Mutating a minibinder against a DeoR family transcriptional regulator

The surface covered by this binder was made of two helical stretches of the target and the loops leading into them. It was rich in arginine and lysine, with small polar side chains and exposed backbone in between. The target was a DeoR family transcriptional regulator from a Chloroflexota bacterium, possibly a single domain of it, and the binder was a 91-residue, three-helix minibinder. All structures and outcomes here came from computational prediction, not laboratory measurement.

Target sequence: MNFIHEQFRERTSATDIRRRHLVLDLTSASTPVPIGSVRRISPRMAEAYAGKSDKTIQRDLNELERMDLIERLPKGVQVRRERLRAFLPGRRPA

Starting binder: DLEINKALHKKNDEVFDKLMALVKGLPVSPKKRDEMEQMIQRLNAELEDIIANYLKALREGKPVPSVEEVKKEMERKRKEVEKLIREYARQ

Folding the sequences together gives this model.
């Protein structure tokens, strides 16, 4: 177990919450969401990104992609729906 | 409050970019590089929490340090993480 891995294992930051909400709200989209539209997919995403640059959105999307929770497509980003169960309260993994 | 919000997040962007550029240039294994990048992601999140707490205290009328003092603390934390990254790179 390396030092860096331990530092992140149990943390629940505002960034972690924002990223969880982003995945949940992206699920409501029936088609891939262009990166330029991410702020507009819900009122809470507009609030979460207020005052933050597009770099923050890109960092969030990069991390979600590294976690294998979203995929990048030519028309935008889309959730990997088989992964959503780990994020939703009260749902069991299949 | 929006202008303060933007200024502090701009500083956080700069901190993140500087550390990521450092790690990209280090001759380390992919595993070590990934671990260093996770340290940087954690610092980014910690600084966002600091900004959020600062803005909350400001809205509540509580005593707060100046924006420049907050930026100095953010820079101090960047230097601390940089030192840890460089030390880990030598292991």
């Amino acid at each position: 177990m390396n030092f860096i891995h331990e530092q992140f294992r149990e943390r629940t930051s505002a960034t972690d919450i924002r990223r969880r909400h982003l995945v949940l709200d992206l699920t409501s989209a029936s088609t891939p969401v262009p990166i330029g539209s991410v702020r507009r997919i819900s009122p809470r995403m507009a609030e979460a990104y207020a005052g933050k640059s597009d770099k923050t959105i890109q960092r969030d999307l990069n991390e979600l992609e590294r976690m294998d929770l979203i995929e990048r497509l030519p028309k935008g980003v889309q959730v990997r729906r088989e992964r959503l169960r780990a994020f939703l309260p009260g749902r069991r993994p299949a | 409050d929006l202008e303060i919000n933007k200024a502090l997040h701009k500083k956080n962007d700069e901190v993140f970019d500087k550390l990521m550029a450092l790690v990209k240039g280090l001759p380390v294994s992919p595993k070590k590089r990934d671990e260093m990048e996770q340290m940087i992601q954690r610092l980014n999140a910690e600084l966002e929490d600091i900004i959020a707490n600062y803005l909350k205290a400001l809205r509540e009328g509580k005593p707060v340090p100046s924006v420049e003092e907050v930026k100095k603390e953010m820079e101090r934390k960047r230097k601390e993480v940089e030192k840890l990254i460089r030390e880990y790179a030598r292991q």

In the starting model, the binder's first helix ran along the target loop from Ala50 to Ser53 and on to Lys55 and Arg59. Its second helix faced the target from Arg11 to Arg19, and its second and third helices also touched the target near the N terminus. Each mutant carried one mutation and was compared with the parent, meaning the best design up to that point.

Changing Asp49 to Tyr, in the binder's second helix, was expected to weaken binding. The aspartate had formed a hydrogen bond to the backbone of target Ala14, and the mutant could not be placed on the target with confidence. A short carboxylate is well suited to accepting a hydrogen bond from backbone at the start of a helix, a role that a bulky aromatic ring probably could not fill.

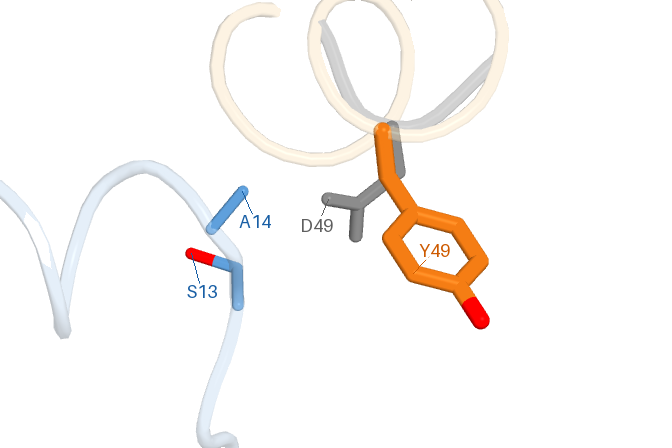
Asp49 to Tyr, laid onto the parent's pose near target Ser13 and Ala14, with the old side chain gray, the new one orange and target residues blue. Only one of the repeated predictions is pictured each time, with dashes for its possible hydrogen bonds; the description keeps to bonds found in a majority of the models.

For Arg42 to Lys, also in the second helix, predicted affinity was similar to the parent's. The arginine had rested against target Phe8 and Arg11, bringing two positive charges close together. The lysine made no consistent contact, and the binder shifted on the target. Lost packing and eased repulsion may have offset each other, and the parent was kept.

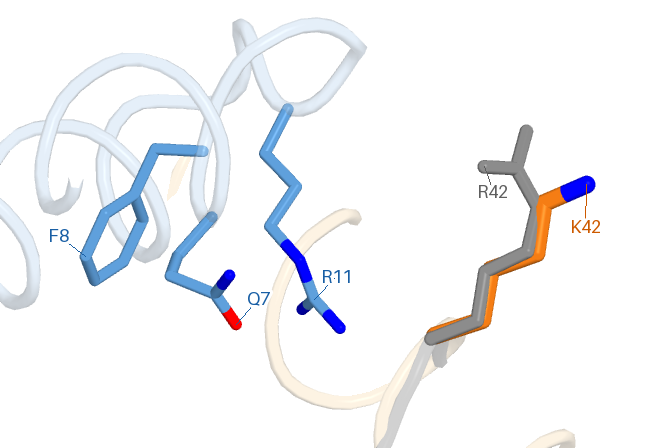
Arg42 to Lys, with target Gln7, Phe8 and Arg11.

The Glu48 to Asn mutant behaved in the model as a severely compromised binder. From the second helix, the glutamate had made a hydrogen bond to target Thr15 and a salt bridge with Arg18. With asparagine, no reliable binding arrangement emerged. This side chain is shorter and neutral, so it presumably lacked both the reach and the charge for that pairing.

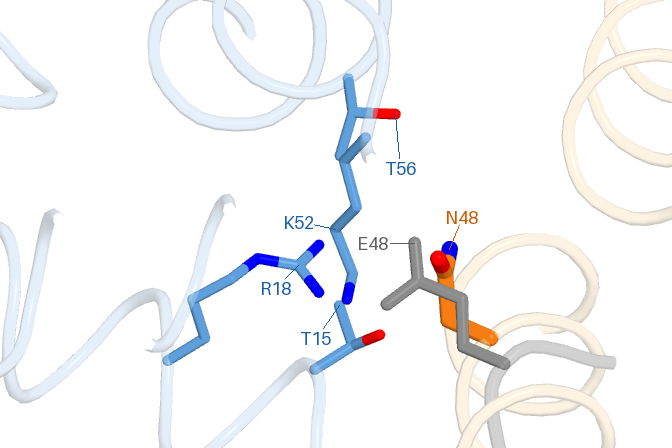
Glu48 to Asn, with target Thr15, Arg18, Lys52 and Thr56.

When Lys6 was changed to Asn in the first helix, computed affinity fell. The lysine had lain against target Gly51, and without it the binder's placement became uncertain. Glycine leaves the backbone exposed, and the long hydrocarbon stem of lysine may have covered it in a way that asparagine could not.

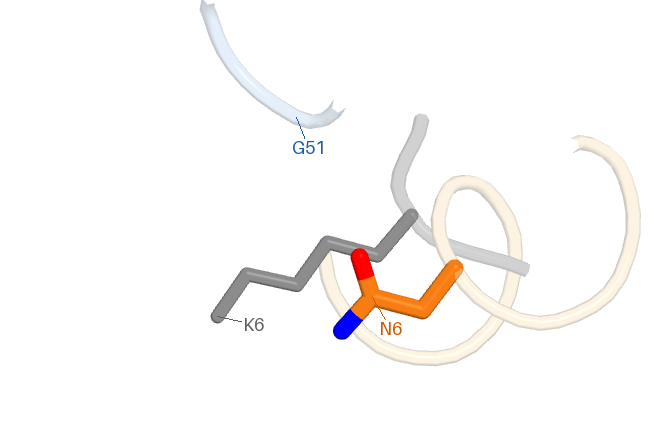
Lys6 to Asn, with target Gly51.

With Phe16 mutated to Ile, predicted binding came out stronger than the parent's. The ring, on the first helix, had packed against target Arg59, whereas isoleucine only grazed it. The binder shifted, its Asp17 gaining packing against target Lys55 and its Arg42 losing contact with Phe8. The smaller side chain may have let the helices settle more favorably, though the contacts alone did not establish why. This mutant became the parent.

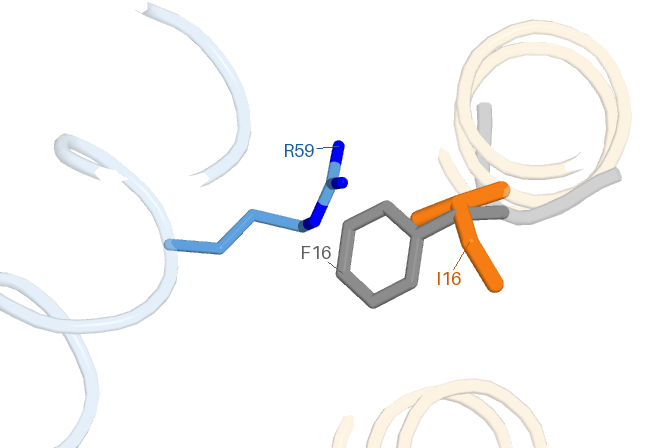
Phe16 to Ile, with target Arg59.

Changing Ala45 to Leu in the second helix was predicted to loosen binding. Alanine had lightly touched target Ser13 and Thr15. Leucine packed against Thr15, but binder Asp49 lost its packing on Ser13. The larger residue probably acted as a wedge where the helix approached the target closely, so Ala45 stayed.

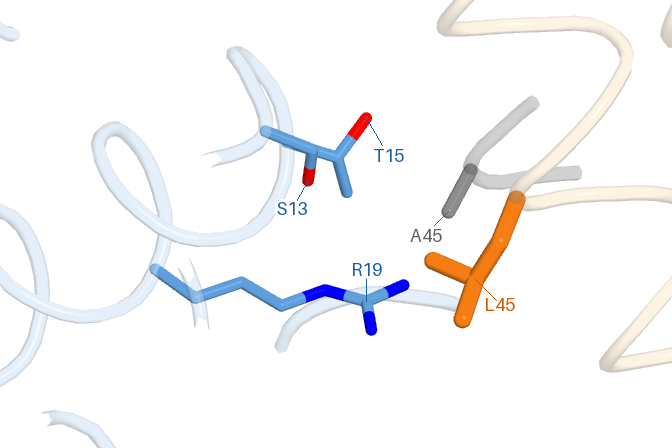
Ala45 to Leu, with target Ser13, Thr15 and Arg19.

For Leu2 to Tyr, at the start of the first helix, modelled affinity was about level with the parent's. Leucine had only brushed target Gly51, while tyrosine lay across Ala50 and Gly51. However, binder Lys6 lost its packing on Gly51, and binder Gln41 lost a hydrogen bond to target Arg19. The ring appeared to trade old contacts for new ones, and it was not adopted.

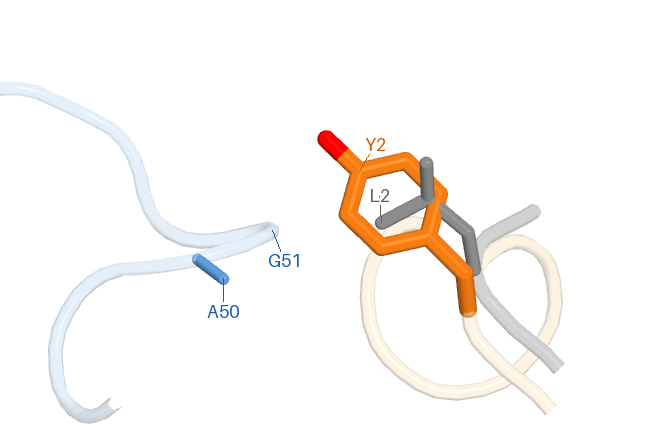
Leu2 to Tyr, with target Ala50 and Gly51.

The Lys6 to Arg mutant was predicted to behave much like the parent. Arginine packed against target Gly51 just as lysine had. Together with the asparagine result, this suggested that position 6 needed a long side chain, perhaps a positive one, with little preference between these two. Lysine was retained.

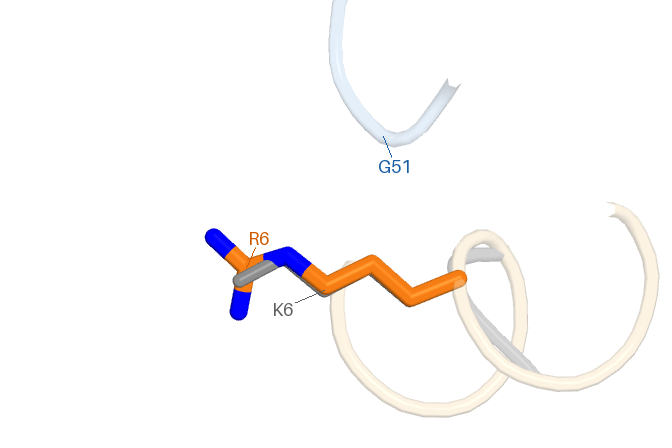
Lys6 to Arg, with target Gly51.

When His9 was changed to Asn in the first helix, predicted affinity rose. Histidine had simply packed against target Lys52. Asparagine kept that contact, added packing on Gly51, and formed hydrogen bonds to Lys52 and the Gly51 backbone. A compact amide can both donate and accept hydrogen bonds, which likely suited the exposed polar groups of this loop. Asn9 joined Ile16 in the new parent.

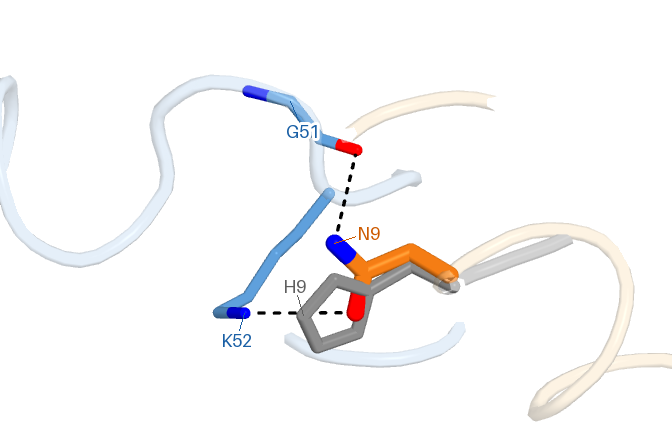
His9 to Asn, with target Gly51 and Lys52.

With Leu2 mutated to Glu, computed binding came out weaker than the parent's. The leucine's slight contact with target Gly51 disappeared, and glutamate found no lasting partner. So small a loss did not fully explain the result. Since tyrosine had been tolerated, this position may have preferred a largely nonpolar side chain to a negative one.

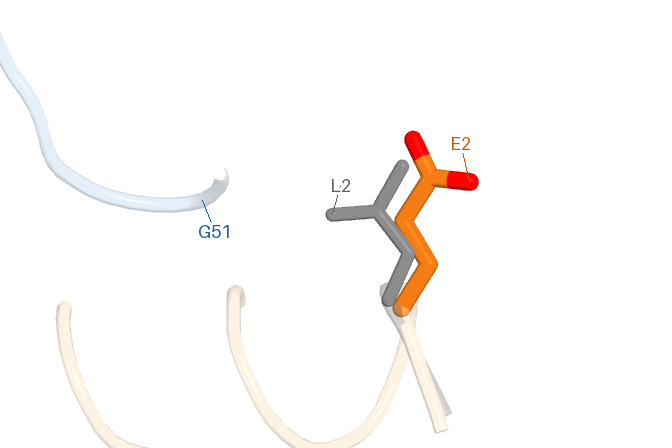
Leu2 to Glu, with target Gly51.

Changing Asn5 to Tyr in the first helix was expected to make binding much weaker. Asparagine had formed a hydrogen bond to the backbone of target Ala50. Tyrosine instead packed against Gly51 and made a hydrogen bond to Lys52, while binder Asn9 lost its packing on Lys52. The new contacts evidently did not compensate, perhaps because the ring gave up a backbone anchor and disturbed its neighbor as well.

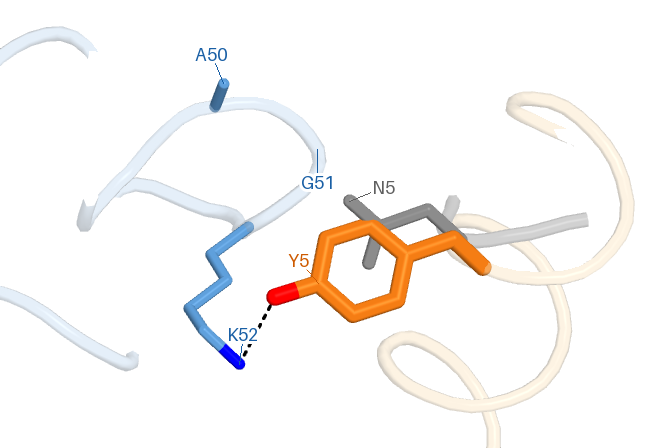
Asn5 to Tyr, with target Ala50, Gly51 and Lys52.

For Glu48 to Val, predicted affinity was far lower than the parent's, and the model could not settle on a bound position. Valine is short and nonpolar, unable to reproduce either the hydrogen bond to target Thr15 or the salt bridge with Arg18. As with asparagine, losing the long acidic side chain was the likely cause.

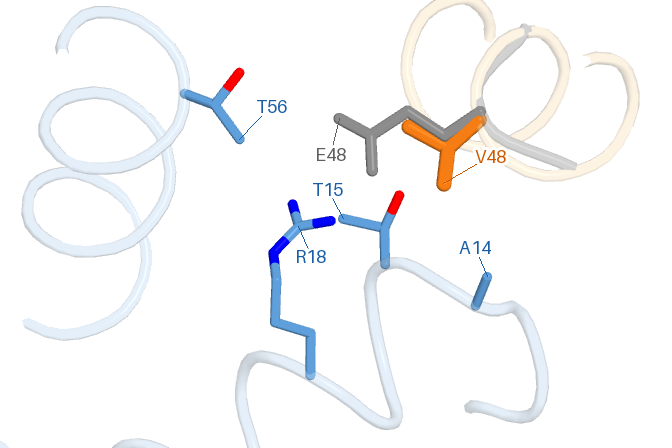
Glu48 to Val, laid onto the parent's pose near target Ala14, Thr15, Arg18 and Thr56.

The Gln41 to Asp mutant behaved in the model as a greatly improved binder. In this parent, the glutamine on the second helix made only glancing contact with target Arg19 and Glu63. Aspartate formed a salt bridge with Arg19, although it also sat near the negative charge of Glu63. Pairing with the arginine apparently outweighed that repulsion. Asp41 was carried forward with Asn9 and Ile16.

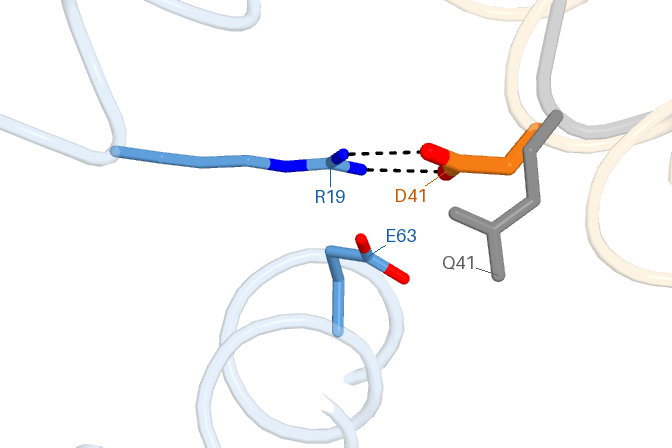
Gln41 to Asp, with target Arg19 and Glu63.

When Asp17 was changed to Gly in the first helix, predicted affinity held steady. The aspartate's salt bridge with target Lys55 was lost, and glycine put nothing in its place. A charge pair exposed to water often contributes little, which may have been the case here. The parent kept its aspartate.

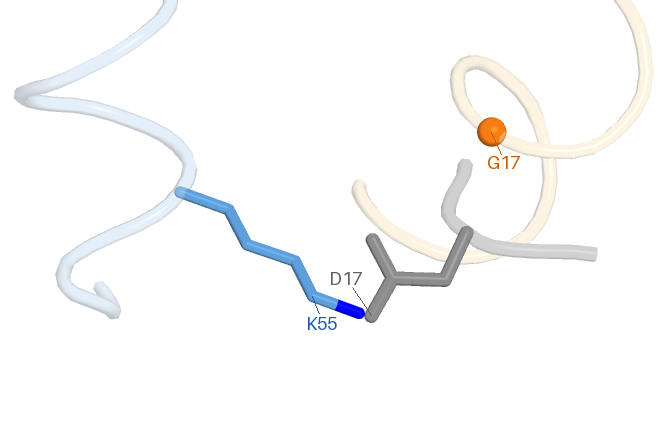
Asp17 to Gly, with target Lys55.

With Asn44 mutated to Asp in the second helix, modelled binding came out weaker than the parent's. Asparagine had lain at the fringes of target Thr15, Arg19 and Arg59. Aspartate packed against Arg59 and formed a salt bridge with it, so the contacts did not account for the decline. Possibly the new charge was crowded between binder Asp41 and Glu48, or competed with binder Asp13, already a partner of Arg59.

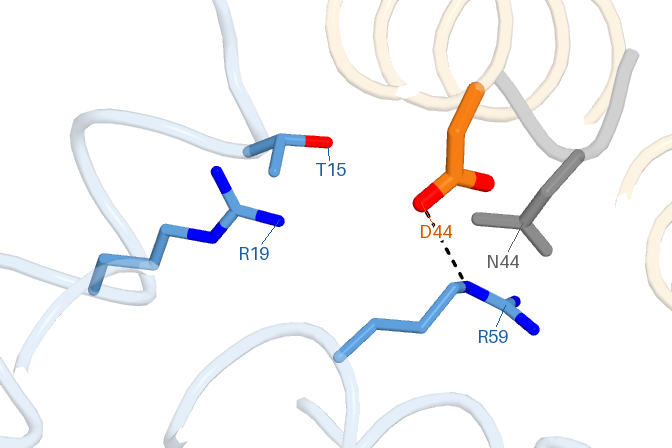
Asn44 to Asp, with target Thr15, Arg19 and Arg59.

Changing Asp34 to Ser, early in the second helix, was expected to make no real difference to binding. Aspartate had only skimmed target Arg66, and serine made no persistent contact. This position seemed too peripheral for its charge to matter much, and the mutation was not kept.

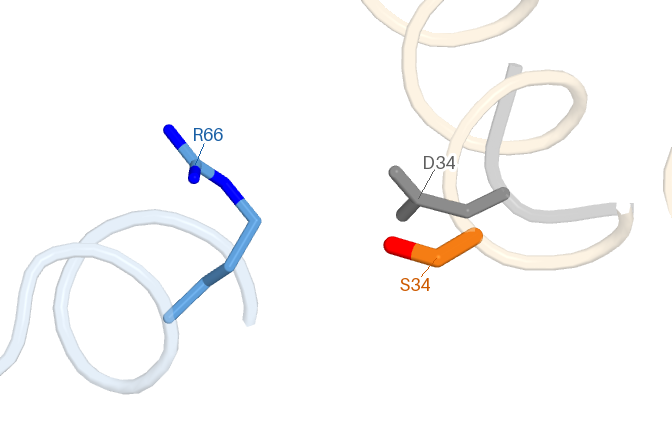
Asp34 to Ser, with target Arg66.

For Asn12 to Leu, in the first helix, computed affinity was similar to the parent's. Both side chains made only faint contact with target Arg59, so the added hydrophobic surface apparently went unused. Binder Asn9 lost its hydrogen bond to the Gly51 backbone without an evident penalty, a hint that its benefit did not rest on that bond alone. The parent was unchanged.

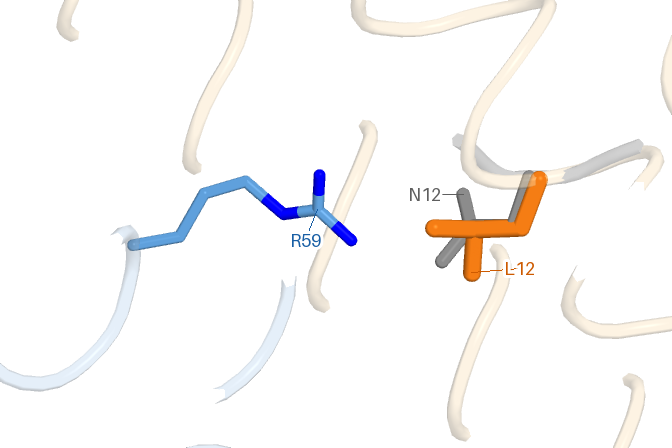
Asn12 to Leu, with target Arg59.

The Glu48 to Lys mutant was predicted to be a badly impaired binder, with no dependable placement on the target. Lysine has ample length, but it would bring a positive charge to where glutamate had paired with target Arg18 and bonded to Thr15. With asparagine and valine also faring so poorly, the shared explanation was probably the missing carboxylate.

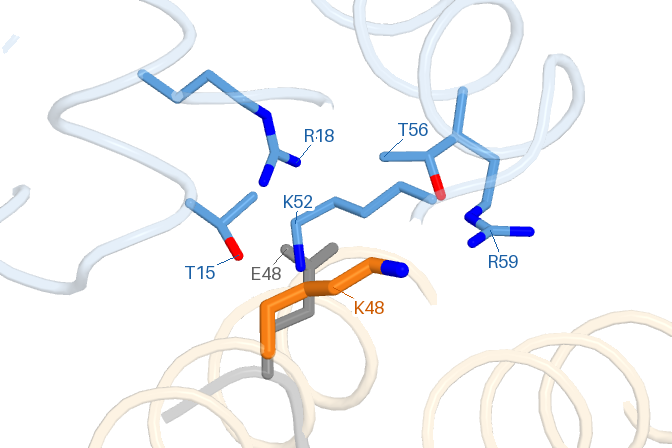
Glu48 to Lys, laid onto the parent's pose near target Thr15, Arg18, Lys52, Thr56 and Arg59.

The best design overall combined His9 to Asn, Phe16 to Ile and Gln41 to Asp. It was predicted to bind far better than the starting design, and its interface was modelled with confidence.

Final binder: DLEINKALNKKNDEVIDKLMALVKGLPVSPKKRDEMEQMIDRLNAELEDIIANYLKALREGKPVPSVEEVKKEMERKRKEVEKLIREYARQ

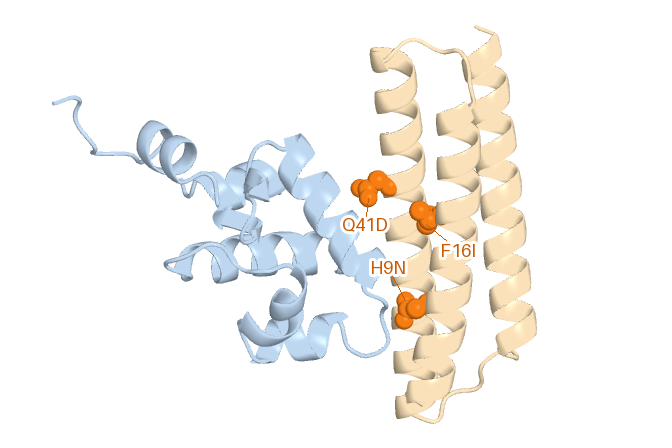
The final complex, with the target pale blue, the binder pale orange and the side chains that differ from the start as orange spheres.

Against this target, the predictions favored acidic side chains in specific places on the binder's second helix: Glu48 facing target Thr15 and Arg18, Asp41 facing Arg19, and Asp49 at the Ala14 backbone. Position 48 tolerated none of the replacements tried. Within this cluster, the small Ala45 was preferred to leucine.

On the first helix, the predictions favored compact amides, Asn5 and Asn9, for hydrogen bonding to the target loop from Ala50 to Lys52. They also favored a long lysine or arginine at position 6 over target Gly51, and isoleucine rather than phenylalanine at position 16. Binder Asp13 engaged target Ser53, Lys55 and Arg59 in both the starting and final models, but its importance was never tested. Binder positions 12, 17, 34 and 42 each accepted the one substitution tried.

The changes to avoid, by these predictions, were bulky residues at binder positions 5, 45 and 49, a short asparagine at 6, any loss of the acid at 48, and added negative charge at 2 or 44. Even on so basic a surface, an acid was favored only where it fitted its partner and its neighbors.